The target is pyrimidine/purine nucleoside phosphorylase from Shewanella baltica.

Target sequence: MSLLEQVSVSKKANIYFDGKVASRSVFFADGSKQTLGVVQPGEYEFSTSQGEIMEVISGRFEVLLPETTTWQEFNEGTQFELAANVSFKIRNTAIAEYCCSYL

Starting nanobody (VHH), with residues numbered sequentially along the chain: EVQLVESGGGVVQPGRSLRLSCAASGFTISDFFMHWVRQAPGKGLEWIGNISFIGRRTYNPSLKSLVTISRDDSTNTLYLQMNSLRAEDTAIYYCARTYYNFPGMTPRDFDYWGKGTLVTVSS

Computed backbone of the complex, before any changes:
């Protein structure tokens, strides 16, 4: 069981794509932020305003990384990093979860 | 418009140190992941390591004790410091750029490459 300890959690969820993607913002004492997301089956496009680390917490995602044309698979326990100001897509065929760290 | 130009290669004796430079233009290197990759004669590409946009360094485990990656944001230049050079370190050394980073990347993941600089380690 993986736990985030000594954090503040926003009571209001972040809702995207008509509820198909929902996340909860988590704040650490040092001012850093993560979001914990639950993703229904589908295909979604995101963009970054700052660097991000995306960790797959459960299930799997296929990811179309910035400026690429081939989907890459990321299974539970794997992660990828993204530069600021890029676009990427994710897709999943079953409910999957992520943890996004903002850099 | 994006250019990466490596320099600092040459012939060096075993046991010596060498610092390579990669001058970048057309983009700000601190906005990307910047990598060093080498190719020994007749061999495939070997990833050396990278430095992230926030300055975090990651190295190929087999090389981590021999190399240090750094960058100077004021000159938009990436560096590779190599120590205790061996004959097997003879290679063309490239710098390269990515928008993302994950374990197991392949050459297709790098959107721009430099032309390379040759390092020959010879007694």
């Amino acid at each position: 069981m993986s736990l985030l300890e000594q954090v503040s959690v926003s009571k209001k969820a972040n809702i995207y794509f008509d509820g198909k993607v929902a996340s909860r913002s988590v704040f650490f004492a040092d001012g850093s932020k993560q979001t914990l997301g639950v993703v229904q089956p589908g295909e979604y496009e995101f963009s970054t305003s700052q660097g991000e680390i995306m960790e797959v917490i459960s299930g799997r995602f296929e990811v179309l990384l910035p400026e690429t044309t081939t989907w890459q698979e990321f299974n539970e326990g794997t992660q990828f990093e993204l530069a600021a100001n890029v676009s990427f897509k994710i897709r999943n065929t079953a409910i999957a979860e992520y943890c996004c760290s903002y850099l | 418009e994006v250019q990466l130009v490596e320099s600092g290669g040459g012939v060096v004796q075993p046991g010596r140190s060498l610092r390579l430079s990669c001058a970048a233009s057309g983009f700000t290197i601190s906005d990307f992941f910047m990598h060093w990759v080498r190719q020994a004669p007749g061999k495939g590409l070997e990833w050396i390591g990278n430095i992230s946009f926030i300055g975090r360094r990651t190295y190929n485990p087999s090389l981590k004790s021999l190399v240090t990656i750094s960058r100077d944001d004021s000159t938009n230049t990436l560096y590779l410091q190599m120590n205790s050079l061996r004959a097997e370190d003879t290679a063309i050394y490239y710098c390269a750029r990515t928008y993302y980073n994950f374990p197991g990347m392949t050459p297709r993941d790098f959107d721009y490459w430099g032309k390379g600089t040759l390092v020959t380690v010879s007694s």

All structures and binding effects described here are computed predictions, not measurements.

## Variant 1: Y99F and N101K

Two replacements are made in CDR3 of the starting design, which serves as the baseline: Y99F and N101K. The predicted outcome for binding is a steep decline. In the baseline, Y99 lies against the target's P66, E67 and V86 and forms a backbone hydrogen bond with target A83. Binder N101 hydrogen-bonds to target E81 through both backbone and side chain. The variant, which drops a hydroxyl and trades a short amide for a long cation, cannot be placed reliably on the target, and either replacement could be responsible.

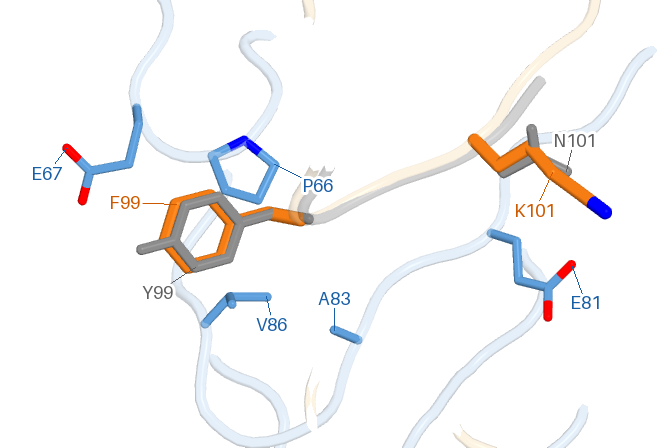
Y99F and N101K beside target P66, E67, E81, A83 and V86, with old side chains gray, new ones orange and target residues blue. Each close-up shows one of several predicted models, with close polar atoms joined by dashes; the description keeps to bonds found in a majority of the models.

## Variant 2: F53L

F53L, in CDR2, appears to impair predicted binding. The phenylalanine rests on the target's G51, L82 and A83, whereas leucine touches A83 and A84. Leucine is still hydrophobic, but it probably lacks the reach and flat face needed to cover the same patch.

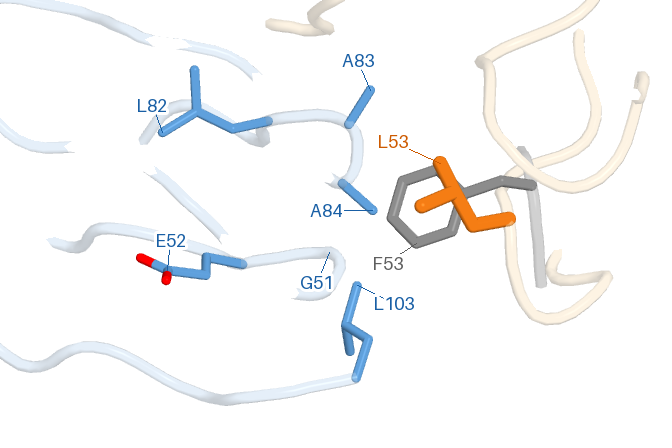
F53L with target G51, L82, A83 and A84.

## Variant 3: D31Y and F33K

If the binder takes on D31Y and F33K in CDR1, its engagement with the target is expected to be severely impaired. D31 only grazes target A83, while F33 sits against the target's E81, L82 and A83. No dependable bound arrangement emerges for the variant. Putting a charge in place of the well-packed ring is the likelier cause, although the new tyrosine may contribute.

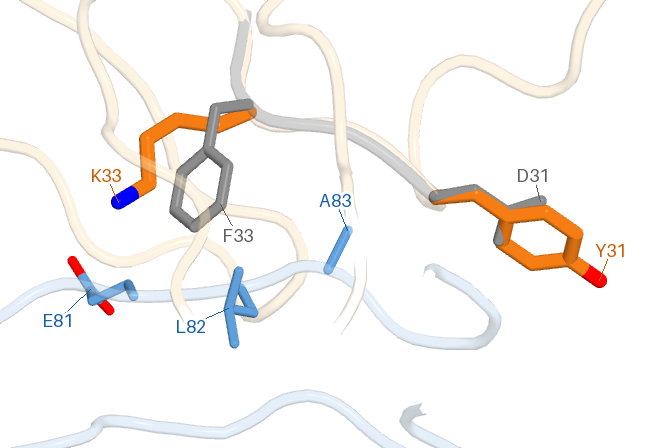
F33K and D31Y, overlaid on the baseline pose, with target E81, L82 and A83.

## Variant 4: R56A

The computed binding outlook for R56A, in CDR2, is strongly negative. The arginine forms a salt bridge with target E81. Alanine has neither the charge nor the length to do so, and the binder's position becomes uncertain. Since nothing else is replaced, the result points to this charge pair as an anchor of the interface.

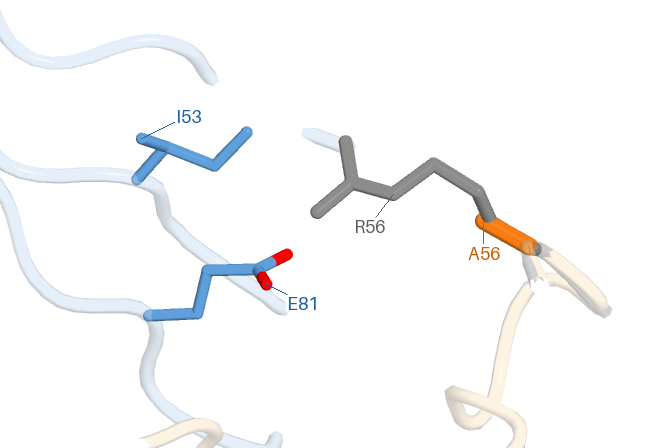
R56A, overlaid on the baseline pose, with target I53 and E81.

## Variant 5: F53S and F102N

Compared with the baseline, F53S with F102N is predicted to reduce affinity sharply. Binder F53 covers the target's G51, L82 and A83, and F102, in CDR3, nestles against a hydrophobic cluster of target L65, F74 and F80. With small polar residues at both positions, no convincing complex forms in the model. Lost nonpolar packing is a plausible reason, but the cost cannot be divided between the sites.

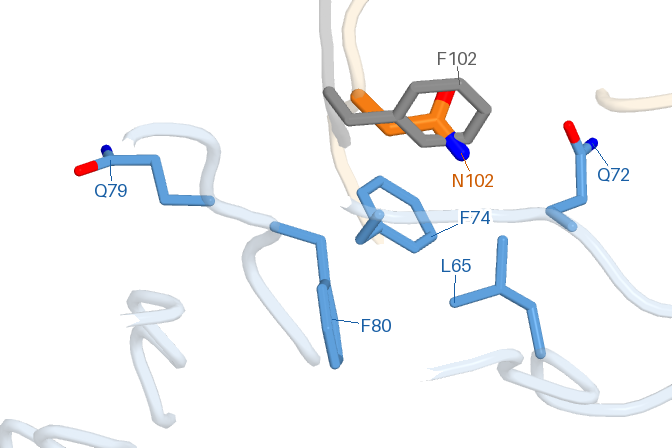
F102N, overlaid on the baseline pose, with target L65, F74 and F80.

## Variant 6: R56Y and P103S

The binder bearing R56Y and P103S is predicted to hold the target far less well than the baseline. Its bound position is unresolved. Tyrosine is large but neutral, so it cannot reproduce the salt bridge to target E81. Binder P103 hardly meets target Q79, though exchanging a rigid proline for serine could also loosen CDR3 next to F102.

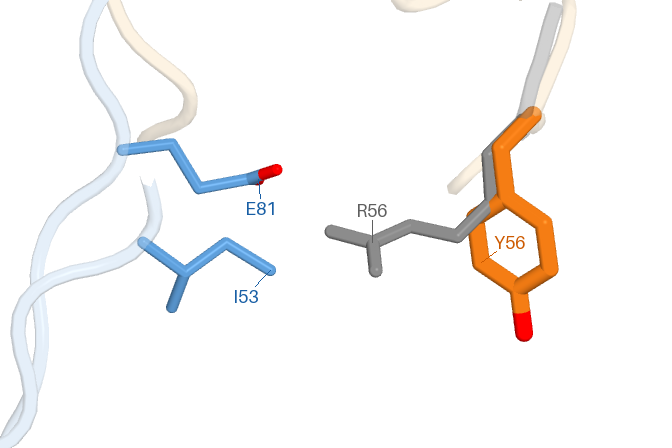
R56Y, overlaid on the baseline pose, with target I53 and E81.

## Variant 7: F33Y and Y99L

The binder receives F33Y and Y99L, and the computed outcome is a large decline in binding. In the baseline, F33 meets the target's E81 to A83 stretch, and Y99 meets target P66, E67 and V86. The variant yields no trustworthy contacts to compare. An added hydroxyl may be hard to accommodate at position 33, but this pair does not separate that effect from the leucine's.

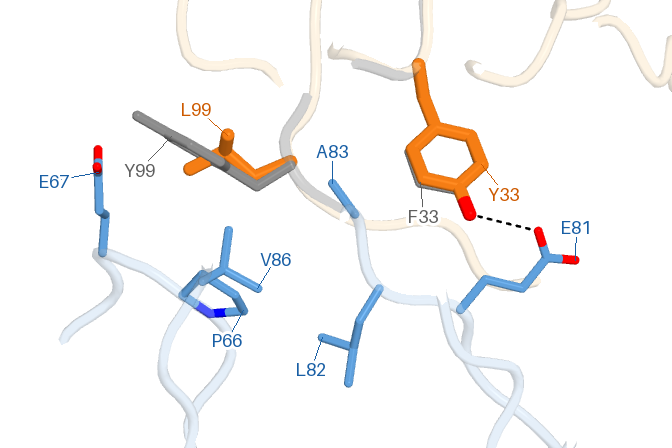
Y99L and F33Y with target P66, E67, E81, L82, A83 and V86.

## Variant 8: D31I and F102W

D31I with F102W appears to weaken modelled binding greatly. Binder D31 is peripheral, whereas F102 fits against the target's L65, F74 and F80. Tryptophan keeps the aromatic character, but its double ring may be too bulky there. That reading is tentative, because the variant has no reliable placement and D31I comes with it.

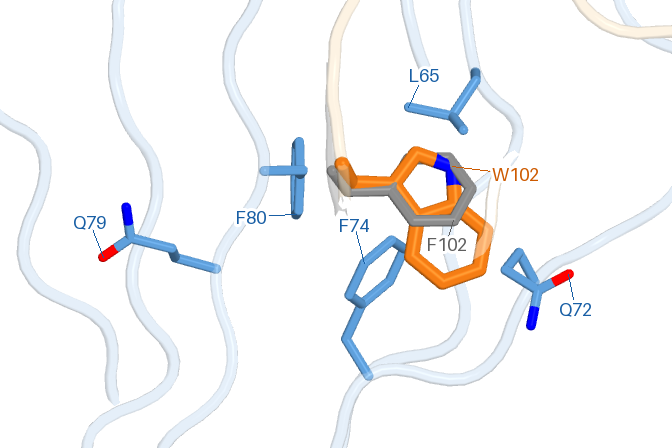
F102W with target L65, Q72, F74, Q79 and F80.

## Variant 9: Y99I and F102Y

If the binder takes on Y99I and F102Y, its engagement is predicted to be impaired. Both residues keep their partners: I99 lies on target P66, E67 and V86 with the backbone bond to A83 intact, and Y102 lies on target L65, F74 and F80. The cost may come from bringing a hydroxyl into that hydrophobic cluster. Binder D111 also ends up near target E67, where the negative charges could repel.

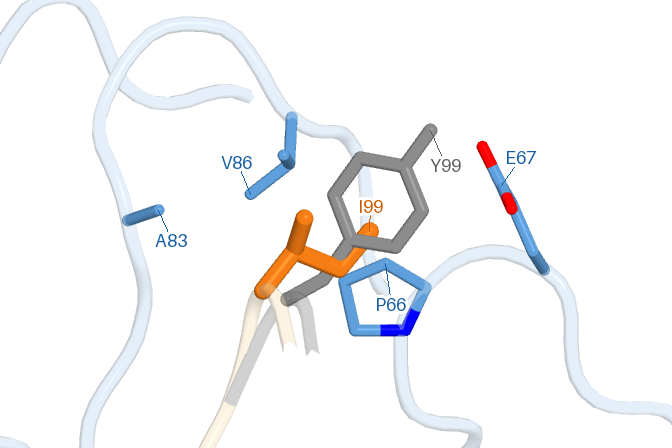
Y99I with target P66, E67, A83 and V86.

## Variant 10: I54T and R56K

For I54T and R56K, both in CDR2, the predicted binding outlook is negative. Isoleucine leans on target L103, which the smaller threonine only brushes. Lysine keeps the positive charge at position 56, yet loses the salt bridge to target E81 and finds no lasting partner. Charge alone seems insufficient, perhaps because the bridge needs arginine's longer reach and broad guanidinium group.

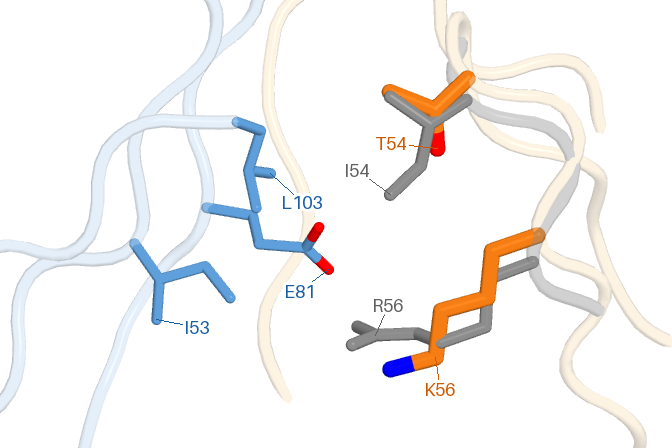
R56K and I54T with target I53, E81 and L103.

## Variant 11: F53M

F53M, compared with the baseline, is predicted to reduce affinity substantially. A flexible chain replaces the ring that covers target G51, L82 and A83, and the model no longer settles on a clear complex. As with leucine, hydrophobicity does not seem to be enough. The contacts do not explain why methionine fares worse than leucine.

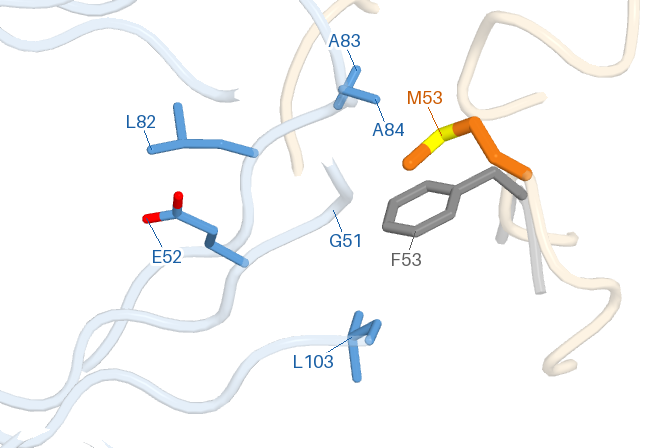
F53M with target G51, L82, A83 and L103.

## Variant 12: F53Y

The binder bearing F53Y is expected to hold the target less well than the baseline. Tyrosine keeps contact with target G51 but exchanges L82 and A83 for A84, and binder N101 loses its side-chain hydrogen bond to target E81. The hydroxyl probably displaces the ring enough to disturb its surroundings, so even this close relative is an imperfect substitute.

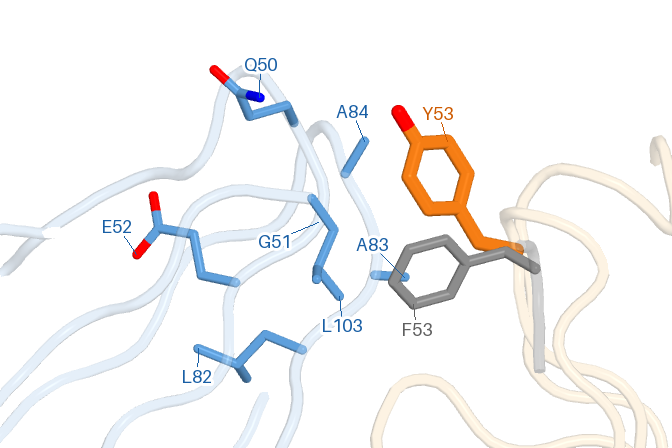
F53Y with target G51, L82, A83 and A84.

## Variant 13: F33H and Y99R

The replacements here are F33H and Y99R, and the predicted outcome is a steep decline in binding. The baseline's rings lie against largely nonpolar groups, including target L82 and A83 for F33 and target P66 and V86 for Y99. The new residues are more polar and may suit these surfaces poorly. Arginine could in principle pair with target E67, but no credible bound structure supports that.

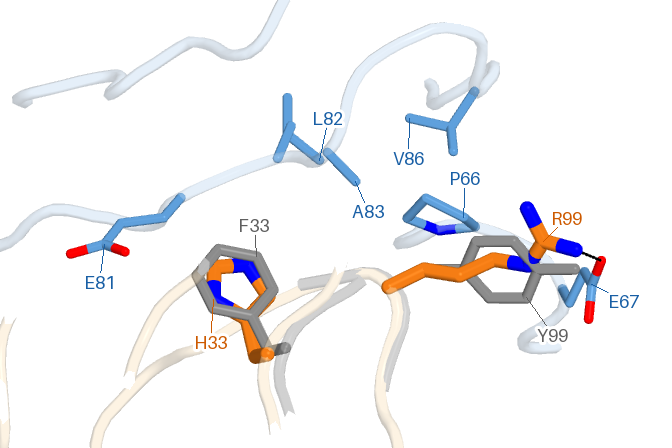
Y99R and F33H with target P66, E67, E81, L82, A83 and V86.

## Variant 14: F33K and R56N

F33K with R56N appears to impair predicted binding severely. The pair removes both the ring lying along target E81, L82 and A83 and the arginine that pairs with E81, leaving the binder without a well-defined position. A lysine at 33 apparently cannot make up for the positive charge lost at 56. The starting design remains the baseline.

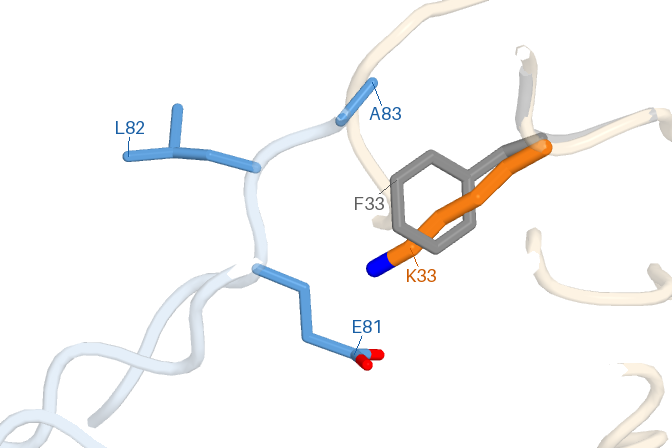
F33K, overlaid on the baseline pose, with target E81, L82 and A83.

## Variant 15: Y100F

If the binder takes on Y100F in CDR3, its engagement with the target is predicted to be enhanced. Tyrosine contacts the target's L65, P66 and T68, and phenylalanine retains L65 and T68. No new contact explains the gain. One possibility is that the ring does the useful packing, while the hydroxyl gives up water without finding a good partner. Y100F is carried into the baseline.

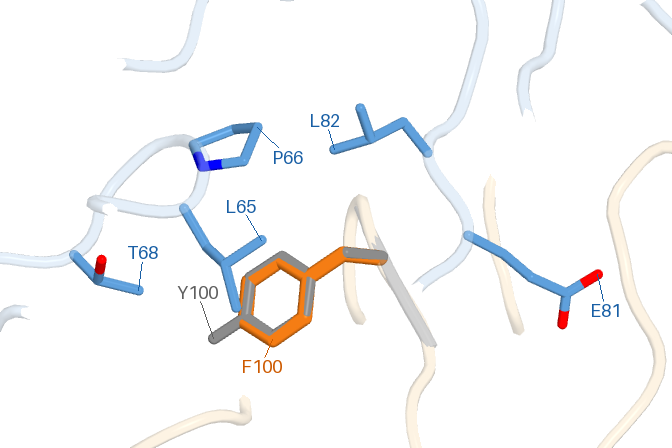
Y100F with target L65, P66 and T68.

## Variant 16: F102L

The computed binding outlook for F102L is strongly negative against the new baseline. Leucine removes the ring that meets target L65, F74 and F80, and the complex can no longer be modelled with confidence. This variant isolates position 102, and suggests that the target's aromatic cluster needs a flat ring of matching size more than general hydrophobicity.

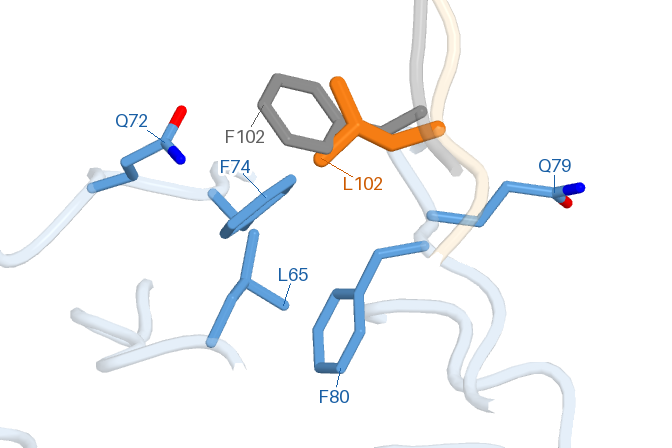
F102L with target L65, F74 and F80.

## Variant 17: R57T and F100Y

Compared with the baseline, R57T with F100Y is predicted to reduce affinity. The restored tyrosine again touches target L65, P66 and T68, undoing the previous favorable replacement. Position 57, in CDR2, makes no persistent target contact as either residue, but neighboring R56 loses its salt bridge to target E81. The decline may therefore combine the reversion with an indirect effect on CDR2, and the baseline keeps R57 and F100.

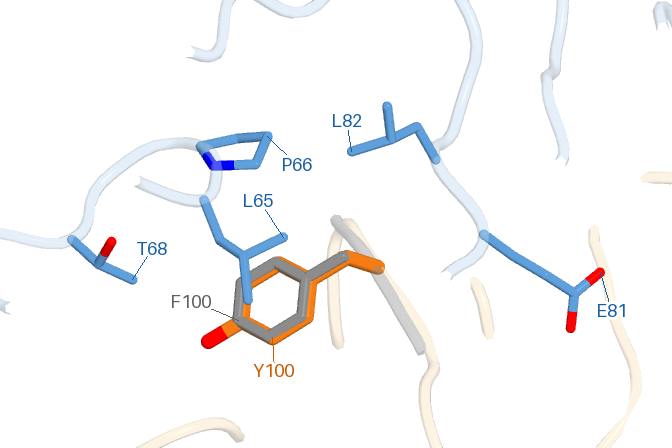
F100Y with target L65, P66 and T68.

## Variant 18: N101A and D109L

The binder bearing N101A and D109L, both in CDR3, is predicted to hold the target better than the baseline. Alanine gives up the side-chain hydrogen bond to target E81 but keeps the backbone one, and binder F53 now reaches E81 too. At position 109, a hydrogen bond to target Q72 becomes leucine packing against the same residue.

Hydrogen bonds at a protein surface compete with water, so those lost here may be worth less than the packing gained. Neither replacement can be credited alone, and both join the baseline.

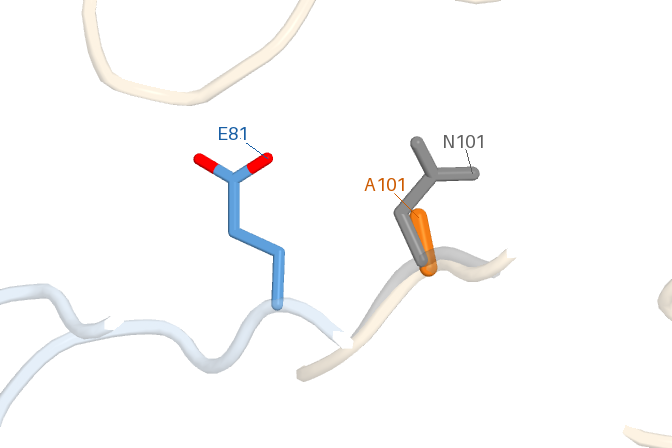
N101A with target E81.

## Variant 19: Y99L and D111N

Two replacements are made in CDR3: Y99L and D111N. The predicted outcome for binding is an improvement. Leucine preserves the tyrosine's contacts with target P66, E67 and V86, along with the backbone bond to A83. Where D111 only skims target E67, N111 hydrogen-bonds to its backbone, and binder R97 gains a salt bridge with the same glutamate.

Removing a negative charge near target E67 plausibly lets that pair form, although the replacements are not tested separately. The tolerance of leucine here also casts suspicion on F33Y in variant 7, albeit in a different background. Both replacements are kept.

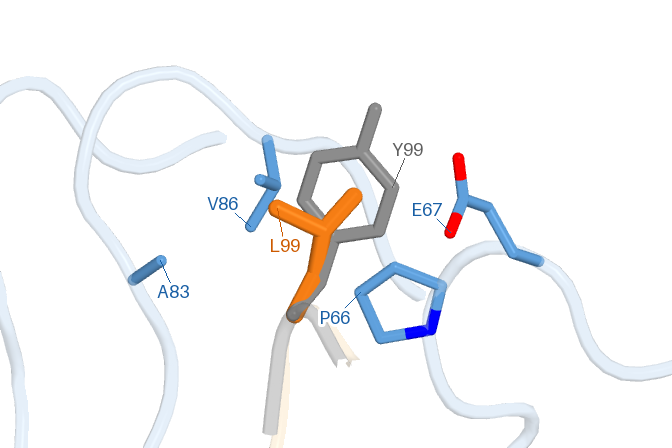
Y99L with target P66, E67, A83 and V86.

## The resulting design

The best design overall is variant 19, which carries Y99L, Y100F, N101A, D109L and D111N, all in CDR3. It is predicted to bind far better than the starting design, and its interface is modelled with confidence.

Final sequence: EVQLVESGGGVVQPGRSLRLSCAASGFTISDFFMHWVRQAPGKGLEWIGNISFIGRRTYNPSLKSLVTISRDDSTNTLYLQMNSLRAEDTAIYYCARTLFAFPGMTPRLFNYWGKGTLVTVSS

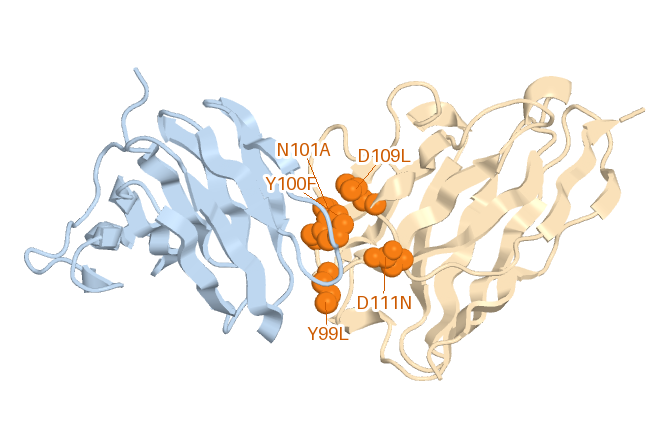
The whole final complex, with the target pale blue, the binder pale orange and side chains that differ from the start as orange spheres.

## What this target wants from a binder

The predictions favor an interface built on phenylalanines. In the final model, binder F33 lies on target E81 and L82, and F53 on target G51, L82, A83 and L103. Binder F100 covers target L65, P66 and T68, while F102 meets target L65, F74 and F80. Single replacements support phenylalanine at 53, 100 and 102, whereas the case at 33 rests on paired ones.

Around this core, the predictions favor arginines facing the target's glutamates, with R56 paired to E81 and R97 to E67, and a neutral hydrogen-bonding residue such as asparagine at binder position 111. Binder positions 99 and 101 bond through their backbones to target A83 and E81, which seems to leave their side chains some freedom: leucine and alanine serve in the best design. Leucine at binder position 109, against target Q72, also belongs to a favorable pair.

The changes to avoid, on these predictions, are replacing R56, even with lysine, and exchanging the core phenylalanines for polar, aliphatic or bulkier residues. Even tyrosine's extra hydroxyl is disfavored wherever it is tried alone, and an acidic side chain close to target E67 is probably best left out.